The binder covers a patch of bacterial 5-hydroxyisourate hydrolase built from strands and adjoining loops, where leucines and aromatic rings lie alongside histidines and arginines.

Target sequence: MSKSPLTTHILDLGSGRPAADVCIVLERQSESGWEQIASAKTNQDGRVTDGFAGTFSAGVYRLTFDTEGYFRAQGKECFYPSVSISFRIDDPAAHYHVPLLLNQWGYSTYRGS

The starting design is an 80-residue minibinder that meets this surface mainly through two helices.

Starting sequence: SRAQRQVRRAFKLVYDYLREYMSGDNVDAPPDATEEQRMFALLYVLMRRYIKQKRGAGQISKREFKEALALLDELMREYQ

Here is the predicted structure of the unmutated complex.
Amino acid sequence: MSKSPLTTHILDLGSGRPAADVCIVLERQSESGWEQIASAKTNQDGRVTDGFAGTFSAGVYRLTFDTEGYFRAQGKECFYPSVSISFRIDDPAAHYHVPLLLNQWGYSTYRGS
Amino acid sequence: SRAQRQVRRAFKLVYDYLREYMSGDNVDAPPDATEEQRMFALLYVLMRRYIKQKRGAGQISKREFKEALALLDELMREYQ
């Protein structure tokens, strides 16, 4: 069974549908701050399944979701210009899932395992 | 009402997502009773948070908020 080491899934709770075409940037913490290592866009199911492929080392990472761009494409405003979620990878061989449950005025995330 | 329809759609969306997540990749095995209990506890927390966010943002009235919470309780019973 083959899996991308890092995946995400965005659910738009306001519309009741997955959030497609959300731009996401993946960064890794470095001595000088944050270094971009990938970017991707959610598919029609609201997922990034392969866009964060590659080898991860142990460390601190951050996903940044362009939530304003997503809502503005629908003629809507979002309280959050973007949403950034930092998380730790301790075992680089493990799979990590970082979901986002989203609406115009709030969001939730939790550790997927 | 519109608020109730939105809550029902969001509930099904989160429920379907959590069911898939608990099942893992290409596995059809249903979650065991303990995993299912944890899933419903998380589903309740996430949905209650969403309804509170709608109220805090002024998207639903005080009455609609109470109705939405009552609907959430009904959906929890229906799906369990």

Neither the structures nor the effects on binding are measured; both come from a computer prediction of the interface. Each mutant is made from the current lead, initially the starting design, and is compared with it.

## Mutant 1

Q: What does Q6M+Q59F do to the starting design?

A: It is predicted to weaken binding. Binder Q6 in helix 1 only grazes target L13, while binder Q59, in a loop, rests against target W105. The mutant cannot be placed reliably on the target, so its contacts offer no explanation.

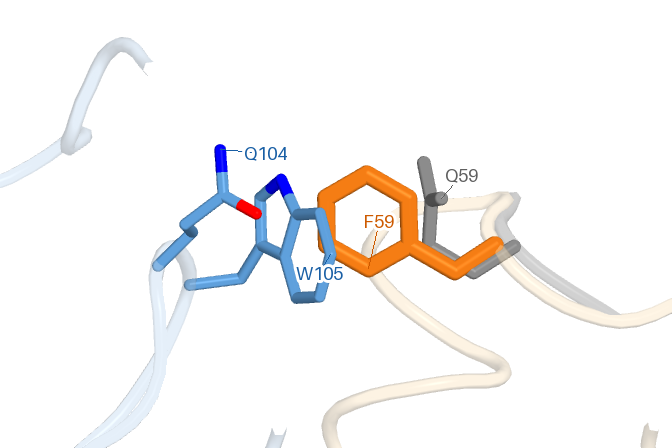
Q59F laid onto the earlier design's pose, with the old side chain in gray, the new one in orange and target Q104 and W105 in blue. Here and below, any dashes link polar atoms that lie close in one sampled model; the discussion ignores those that don't recur across predictions.

## Mutant 2

Q: How does L13T+R49I fare?

A: It ranks far lower, and its pose is uncertain. In the current lead, binder L13 in helix 1 nestles against target L11, G16 and R17, and binder R49 in helix 2 hydrogen-bonds to target S108. Threonine offers less nonpolar surface and isoleucine cannot form that bond, but their effects are not separated.

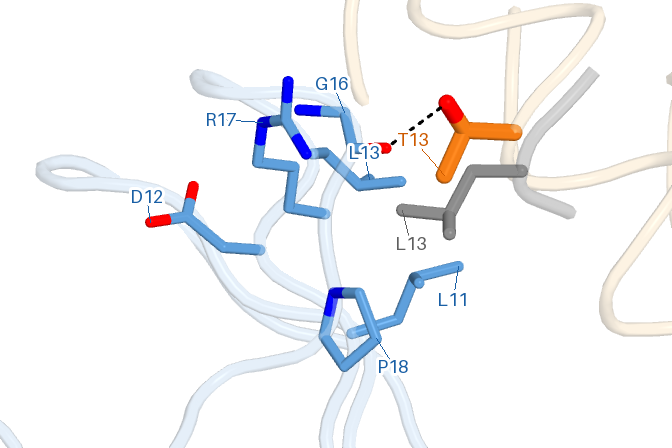
L13T with target L11, G16 and R17.

## Mutant 3

Q: What follows from R9H+D25E?

A: The modelled interface deteriorates. Binder R9 in helix 1 merely brushes target S15 and G16, and binder D25, in a loop, has no lasting contact. The mutant has no dependable pose, and these sparse contacts do not explain the decline.

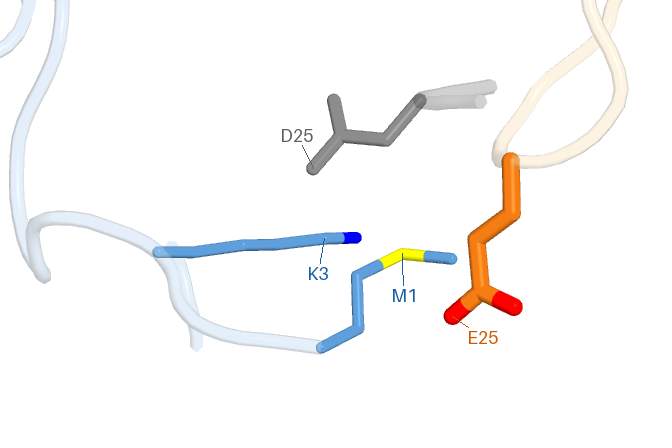
D25E laid onto the earlier design's pose, with target M1 and K3.

## Mutant 4

Q: What is the effect of V14Y in helix 1?

A: It is predicted to weaken binding. Binder V14 fits against target L13 and L101, a natural setting for a small hydrophobic side chain. Tyrosine may be too bulky here, although there is no trustworthy pose to confirm it.

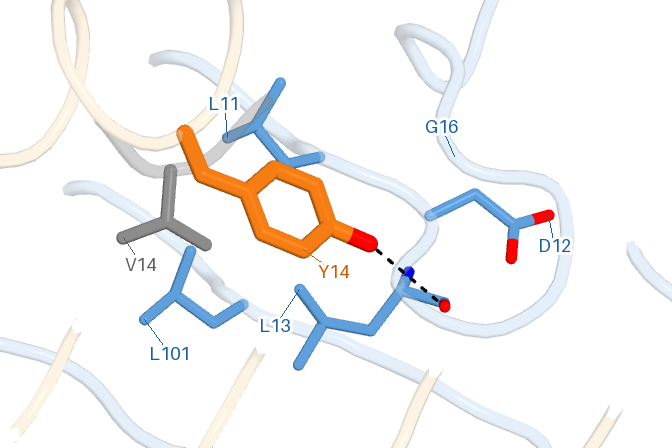
V14Y with target L11, L13 and L101.

## Mutant 5

Q: Where does E20Y+L42Y rank?

A: It ranks far lower. Binder E20 in helix 1 forms a salt bridge with target R47, and binder L42 in helix 2 leans on target Y110. Losing the charge pair or crowding the ring could each be costly, but the mutant's placement is too uncertain to tell.

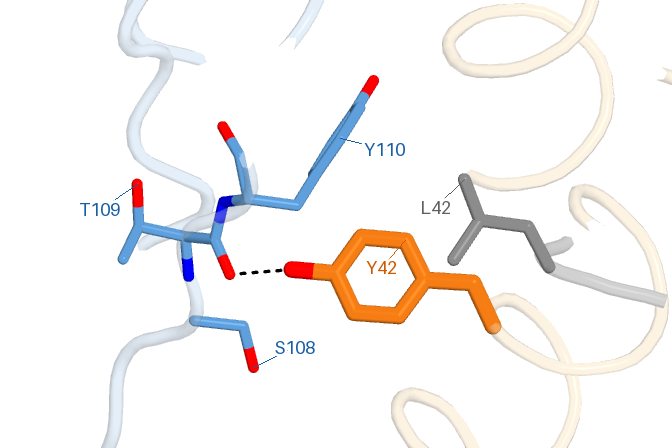
L42Y with target S108, T109 and Y110.

## Mutant 6

Q: What happens with the loop mutations M22G+N26D?

A: The modelled interface improves greatly, and this mutant becomes the current lead. Neither original residue keeps steady contact with the target. Now binder D26 sits against target Y110, which binder G22 also skims. Elsewhere, binder Q53 gains a hydrogen bond to the backbone of target Y107, while binder R49 loses its bond to target S108. Glycine's flexibility may help the loop settle, though the credit belongs to the pair.

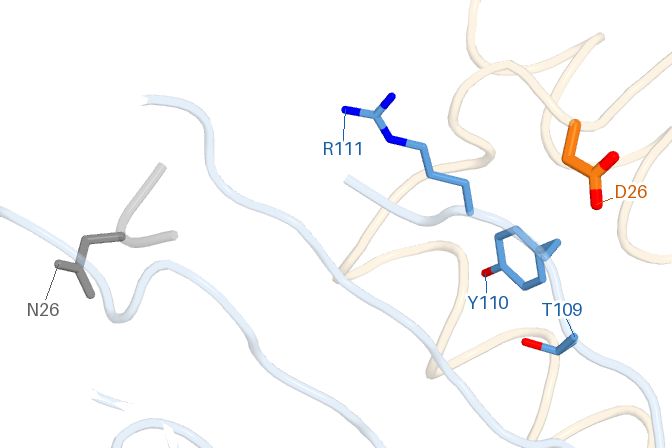
N26D, with the old binder laid onto the new pose, beside target T109, Y110 and R111.

## Mutant 7

Q: How does L18V+R49L compare with the current lead?

A: It is predicted to weaken binding sharply. Binder L18 in helix 1 has only glancing contact with target Y110, as binder R49 does with target S108 and T109. No reliable pose emerges, and such light contacts do not account for so large a drop.

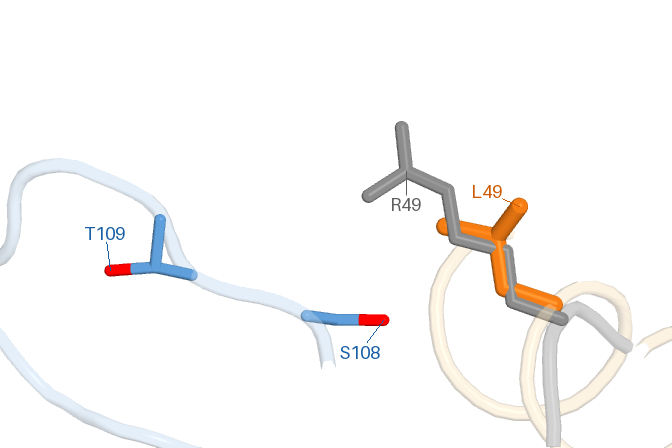
R49L with target S108 and T109.

## Mutant 8

Q: What does E20Y+Q53F do?

A: The modelled interface deteriorates severely, leaving the pose unresolved. Binder E20 pairs with target R47, while binder Q53 in helix 2 lies against target G106 and hydrogen-bonds to target N103 and the Y107 backbone. The new rings can supply neither the charge nor the amide, which plausibly explains the result.

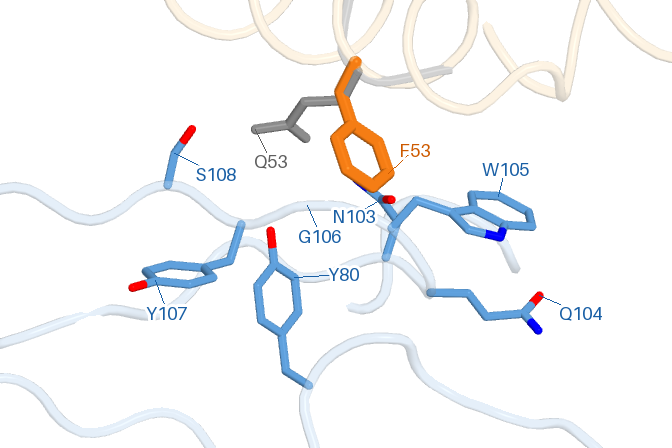
Q53F laid onto the earlier design's pose, with target N103, G106 and Y107.

## Mutant 9

Q: How does Q6V fare?

A: It ranks about the same and is not kept. Valine, like glutamine, only grazes target L13 and G14, suggesting that this peripheral position contributes little.

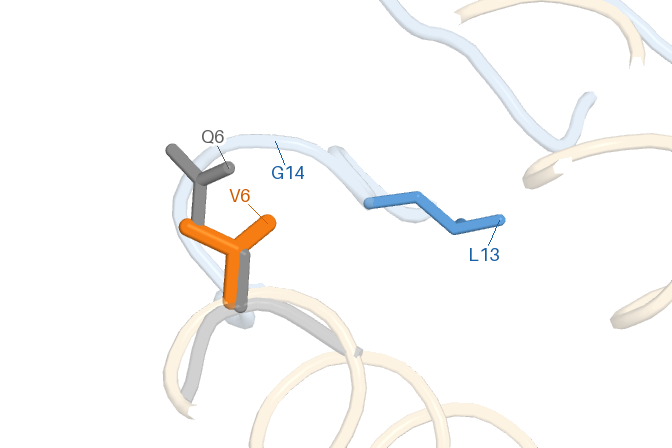
Q6V with target L13 and G14.

## Mutant 10

Q: What is the effect of Y17D in helix 1?

A: It is predicted to strengthen binding and is carried forward. Binder Y17 lies against target H9, L11, P99 and Y110 and hydrogen-bonds to target H97 and Y110. Aspartate gives up target P99 but keeps those bonds, adding a hydrogen bond to target H9 and a backbone hydrogen bond to target Y110. A compact carboxylate seems well suited to these polar rings.

Binder Y21 also trades packing against target R47 for target H95 and bonds backbone to backbone with target S113. Binder D26 gains a hydrogen bond to the backbone of target R111.

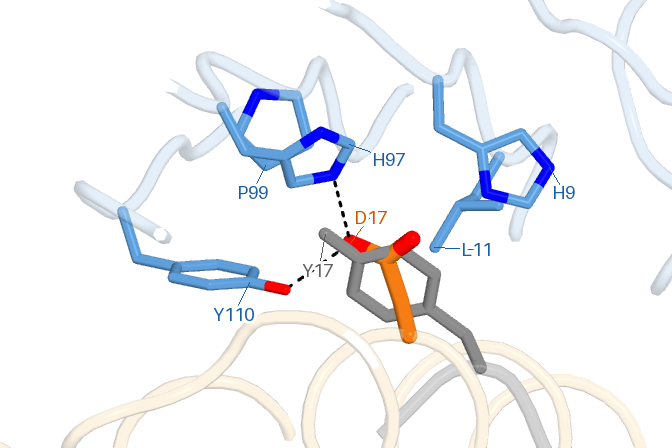
Y17D with target H9, L11, H97, P99 and Y110.

## Mutant 11

Q: Where does E20R+Y21W, both in helix 1, rank?

A: It ranks far lower. Binder R20 puts a positive charge beside target R47, where glutamate makes a salt bridge. Binder W21 keeps tyrosine's contacts with target H95, H97 and S113 but lacks its hydrogen bond to target R47. Charge repulsion is a likely contributor, although it is not tested alone.

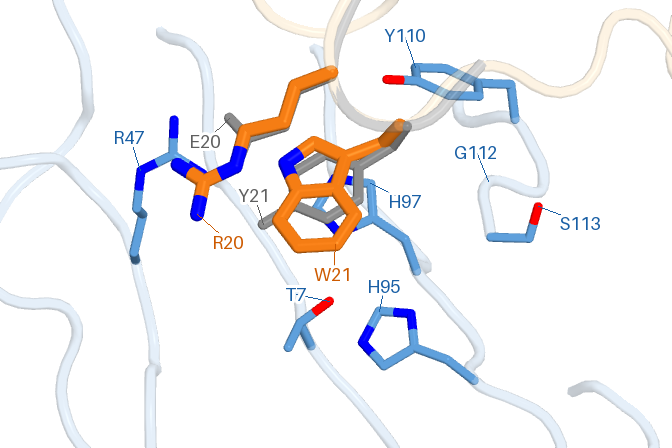
E20R+Y21W with target R47, H95, H97 and S113.

## Mutant 12

Q: What follows from L18V+L46V?

A: The modelled interface deteriorates. Binder V18 still meets target Y110 and makes a backbone hydrogen bond to it. In helix 2, binder L46 spans target L101 and Y110, whereas valine reaches only the former. Binder V14 also loses touch with target L101, so the shorter side chains probably loosen the hydrophobic packing.

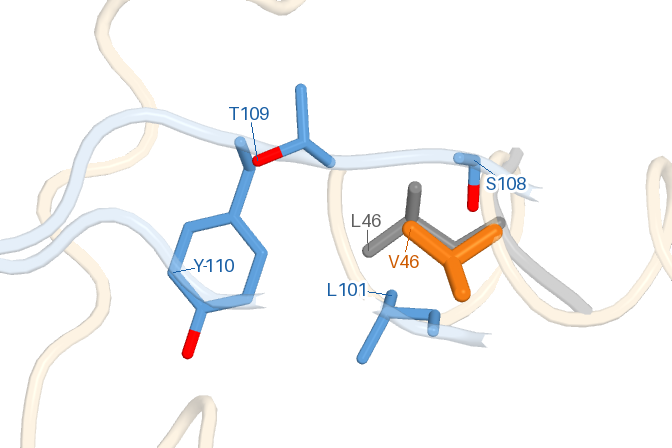
L46V with target L101 and Y110.

## Mutant 13

Q: How does S23G+K54L compare with the current lead?

A: It ranks higher and becomes the current lead. Binder K54 in helix 2 has no persistent contact, but leucine settles against target W105, whose broad ring suits a nonpolar partner. Binder S23, in a loop, brushes target R111 and S113, and glycine only the former. Binder D26 loses its bond to the target R111 backbone. The new packing may explain the gain, though glycine could contribute too.

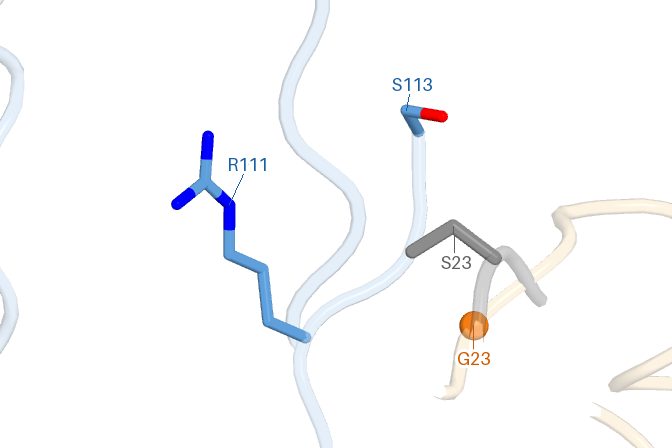
S23G with target R111 and S113.

## Mutant 14

Q: What happens with L13K+Q53E?

A: It is predicted to weaken binding. Binder K13 exchanges leucine's packing against target L11, G16 and R17 for hydrogen bonds to the backbone of target D12 and S15. Binder E53 retains target N103 and G106 but loses the bond to the target Y107 backbone, presumably because it lacks glutamine's donor group.

Binder V14 and L46 also part from target L13 and Y110, respectively. Binder R9 now meets target G16 and binder R49 bonds to target S108 again, apparently without making up the losses.

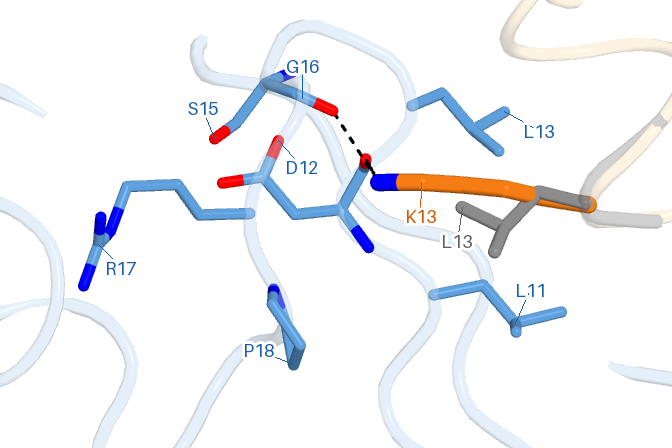
L13K with target L11, D12, S15, G16 and R17.

## Mutant 15

Q: What does D17L+L18F do?

A: The modelled interface deteriorates greatly. Binder L17 lies against target H9, L11 and Y110 but has none of aspartate's hydrogen bonds to target H9, H97 and Y110. Binder F18 still contacts target Y110, without the backbone hydrogen bond that leucine makes in the current lead. Nonpolar contact appears to be a poor substitute for this network.

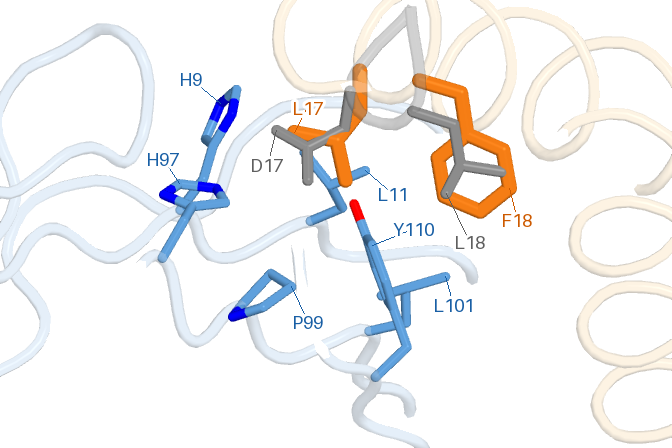
D17L+L18F with target H9, L11, H97 and Y110.

## Mutant 16

Q: How does Y21N+Y50F fare?

A: Predicted binding is essentially unchanged, so the current lead stays. Binder N21 loses tyrosine's contacts with target R47 and H95, but hydrogen-bonds to target H97 and keeps the backbone link to target S113. In helix 2, binder F50 lacks tyrosine's bond to the target L13 backbone yet fits against target L13, G14 and N103. Binder Q6 gains a bond to the target G14 backbone. Gains and losses may roughly cancel.

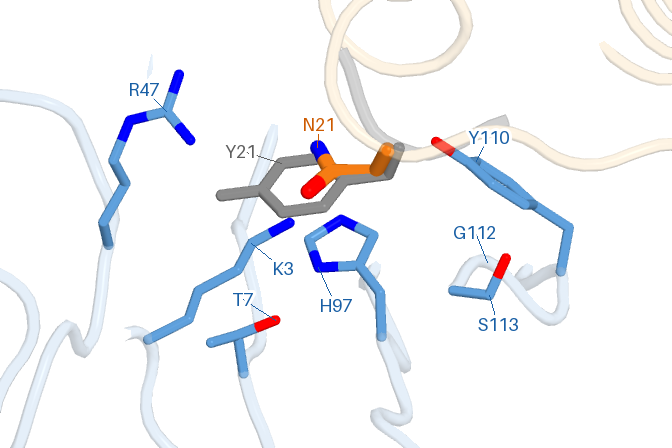
Y21N with target R47, H97 and S113.

## Mutant 17

Q: Where does A10I+E20M rank?

A: It ranks far lower. Binder M20 hardly reaches target R47, which pairs with binder D17 instead. In helix 1, binder I10 adds target G16 to alanine's contact with target L13. However, binder L13 loses target G16, binder V14 loses target L13 and L101, and binder R9 nears the like-charged target R17. Both the missing glutamate and displacement by the larger isoleucine may matter.

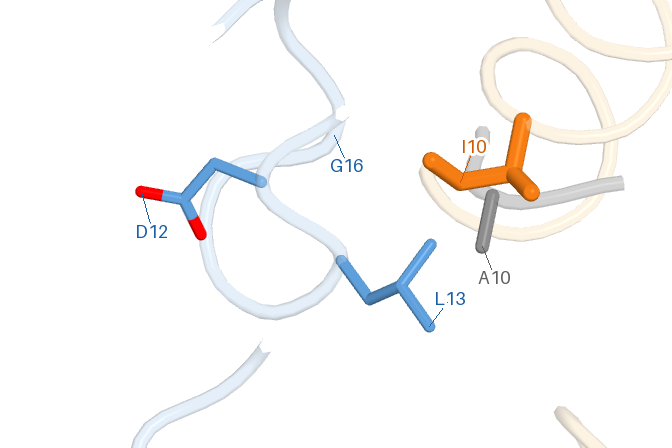
A10I with target D12, L13 and G16.

## What the target wants

The best design overall is mutant 13, which carries Y17D+M22G+S23G+N26D+K54L. It ranks far higher than the start, and its interface is predicted with confidence.

Final sequence: SRAQRQVRRAFKLVYDDLREYGGGDDVDAPPDATEEQRMFALLYVLMRRYIKQLRGAGQISKREFKEALALLDELMREYQ

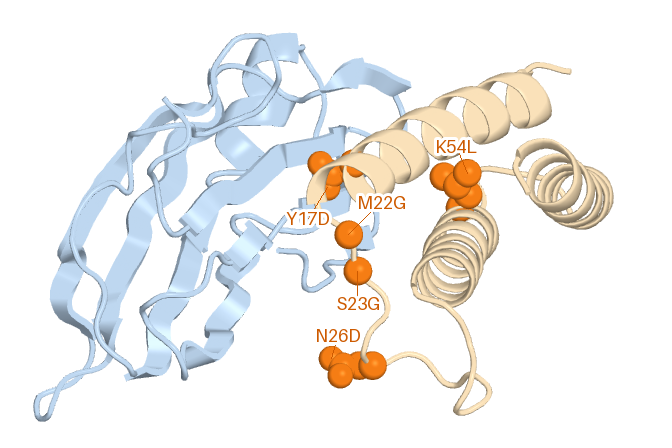
The final complex, with the target in pale blue, the binder in pale orange and side chains that differ from the start as orange spheres.

The predictions favor specific polar partners on both binder helices. Aspartate at binder position 17 hydrogen-bonds to target H9, H97 and Y110, glutamate at 20 pairs with target R47, and glutamine at 53 bonds to target N103 and the Y107 backbone. Only the aspartate's benefit is isolated, but every mutant that replaces binder E20 or Q53 ranks lower.

Around them, the predictions favor closely fitting nonpolar side chains: binder A10, L13 and V14 against target L11, L13 and L101, and binder L18, L42 and L46 around target Y110. Binder L54 joins A57 and Q59 at target W105. The preferred binder loop has G22, G23 and D26. Binder position 6 tolerates valine, and positions 21 and 50 accept asparagine and phenylalanine together.

The predictions argue against tyrosine at binder position 14. On the less direct evidence of paired mutations, they also discourage a neutral or positive residue at 20, hydrophobic replacements at 17 or 53, polar ones at 13, extra bulk at 10 or 42, and shorter side chains at 18 and 46.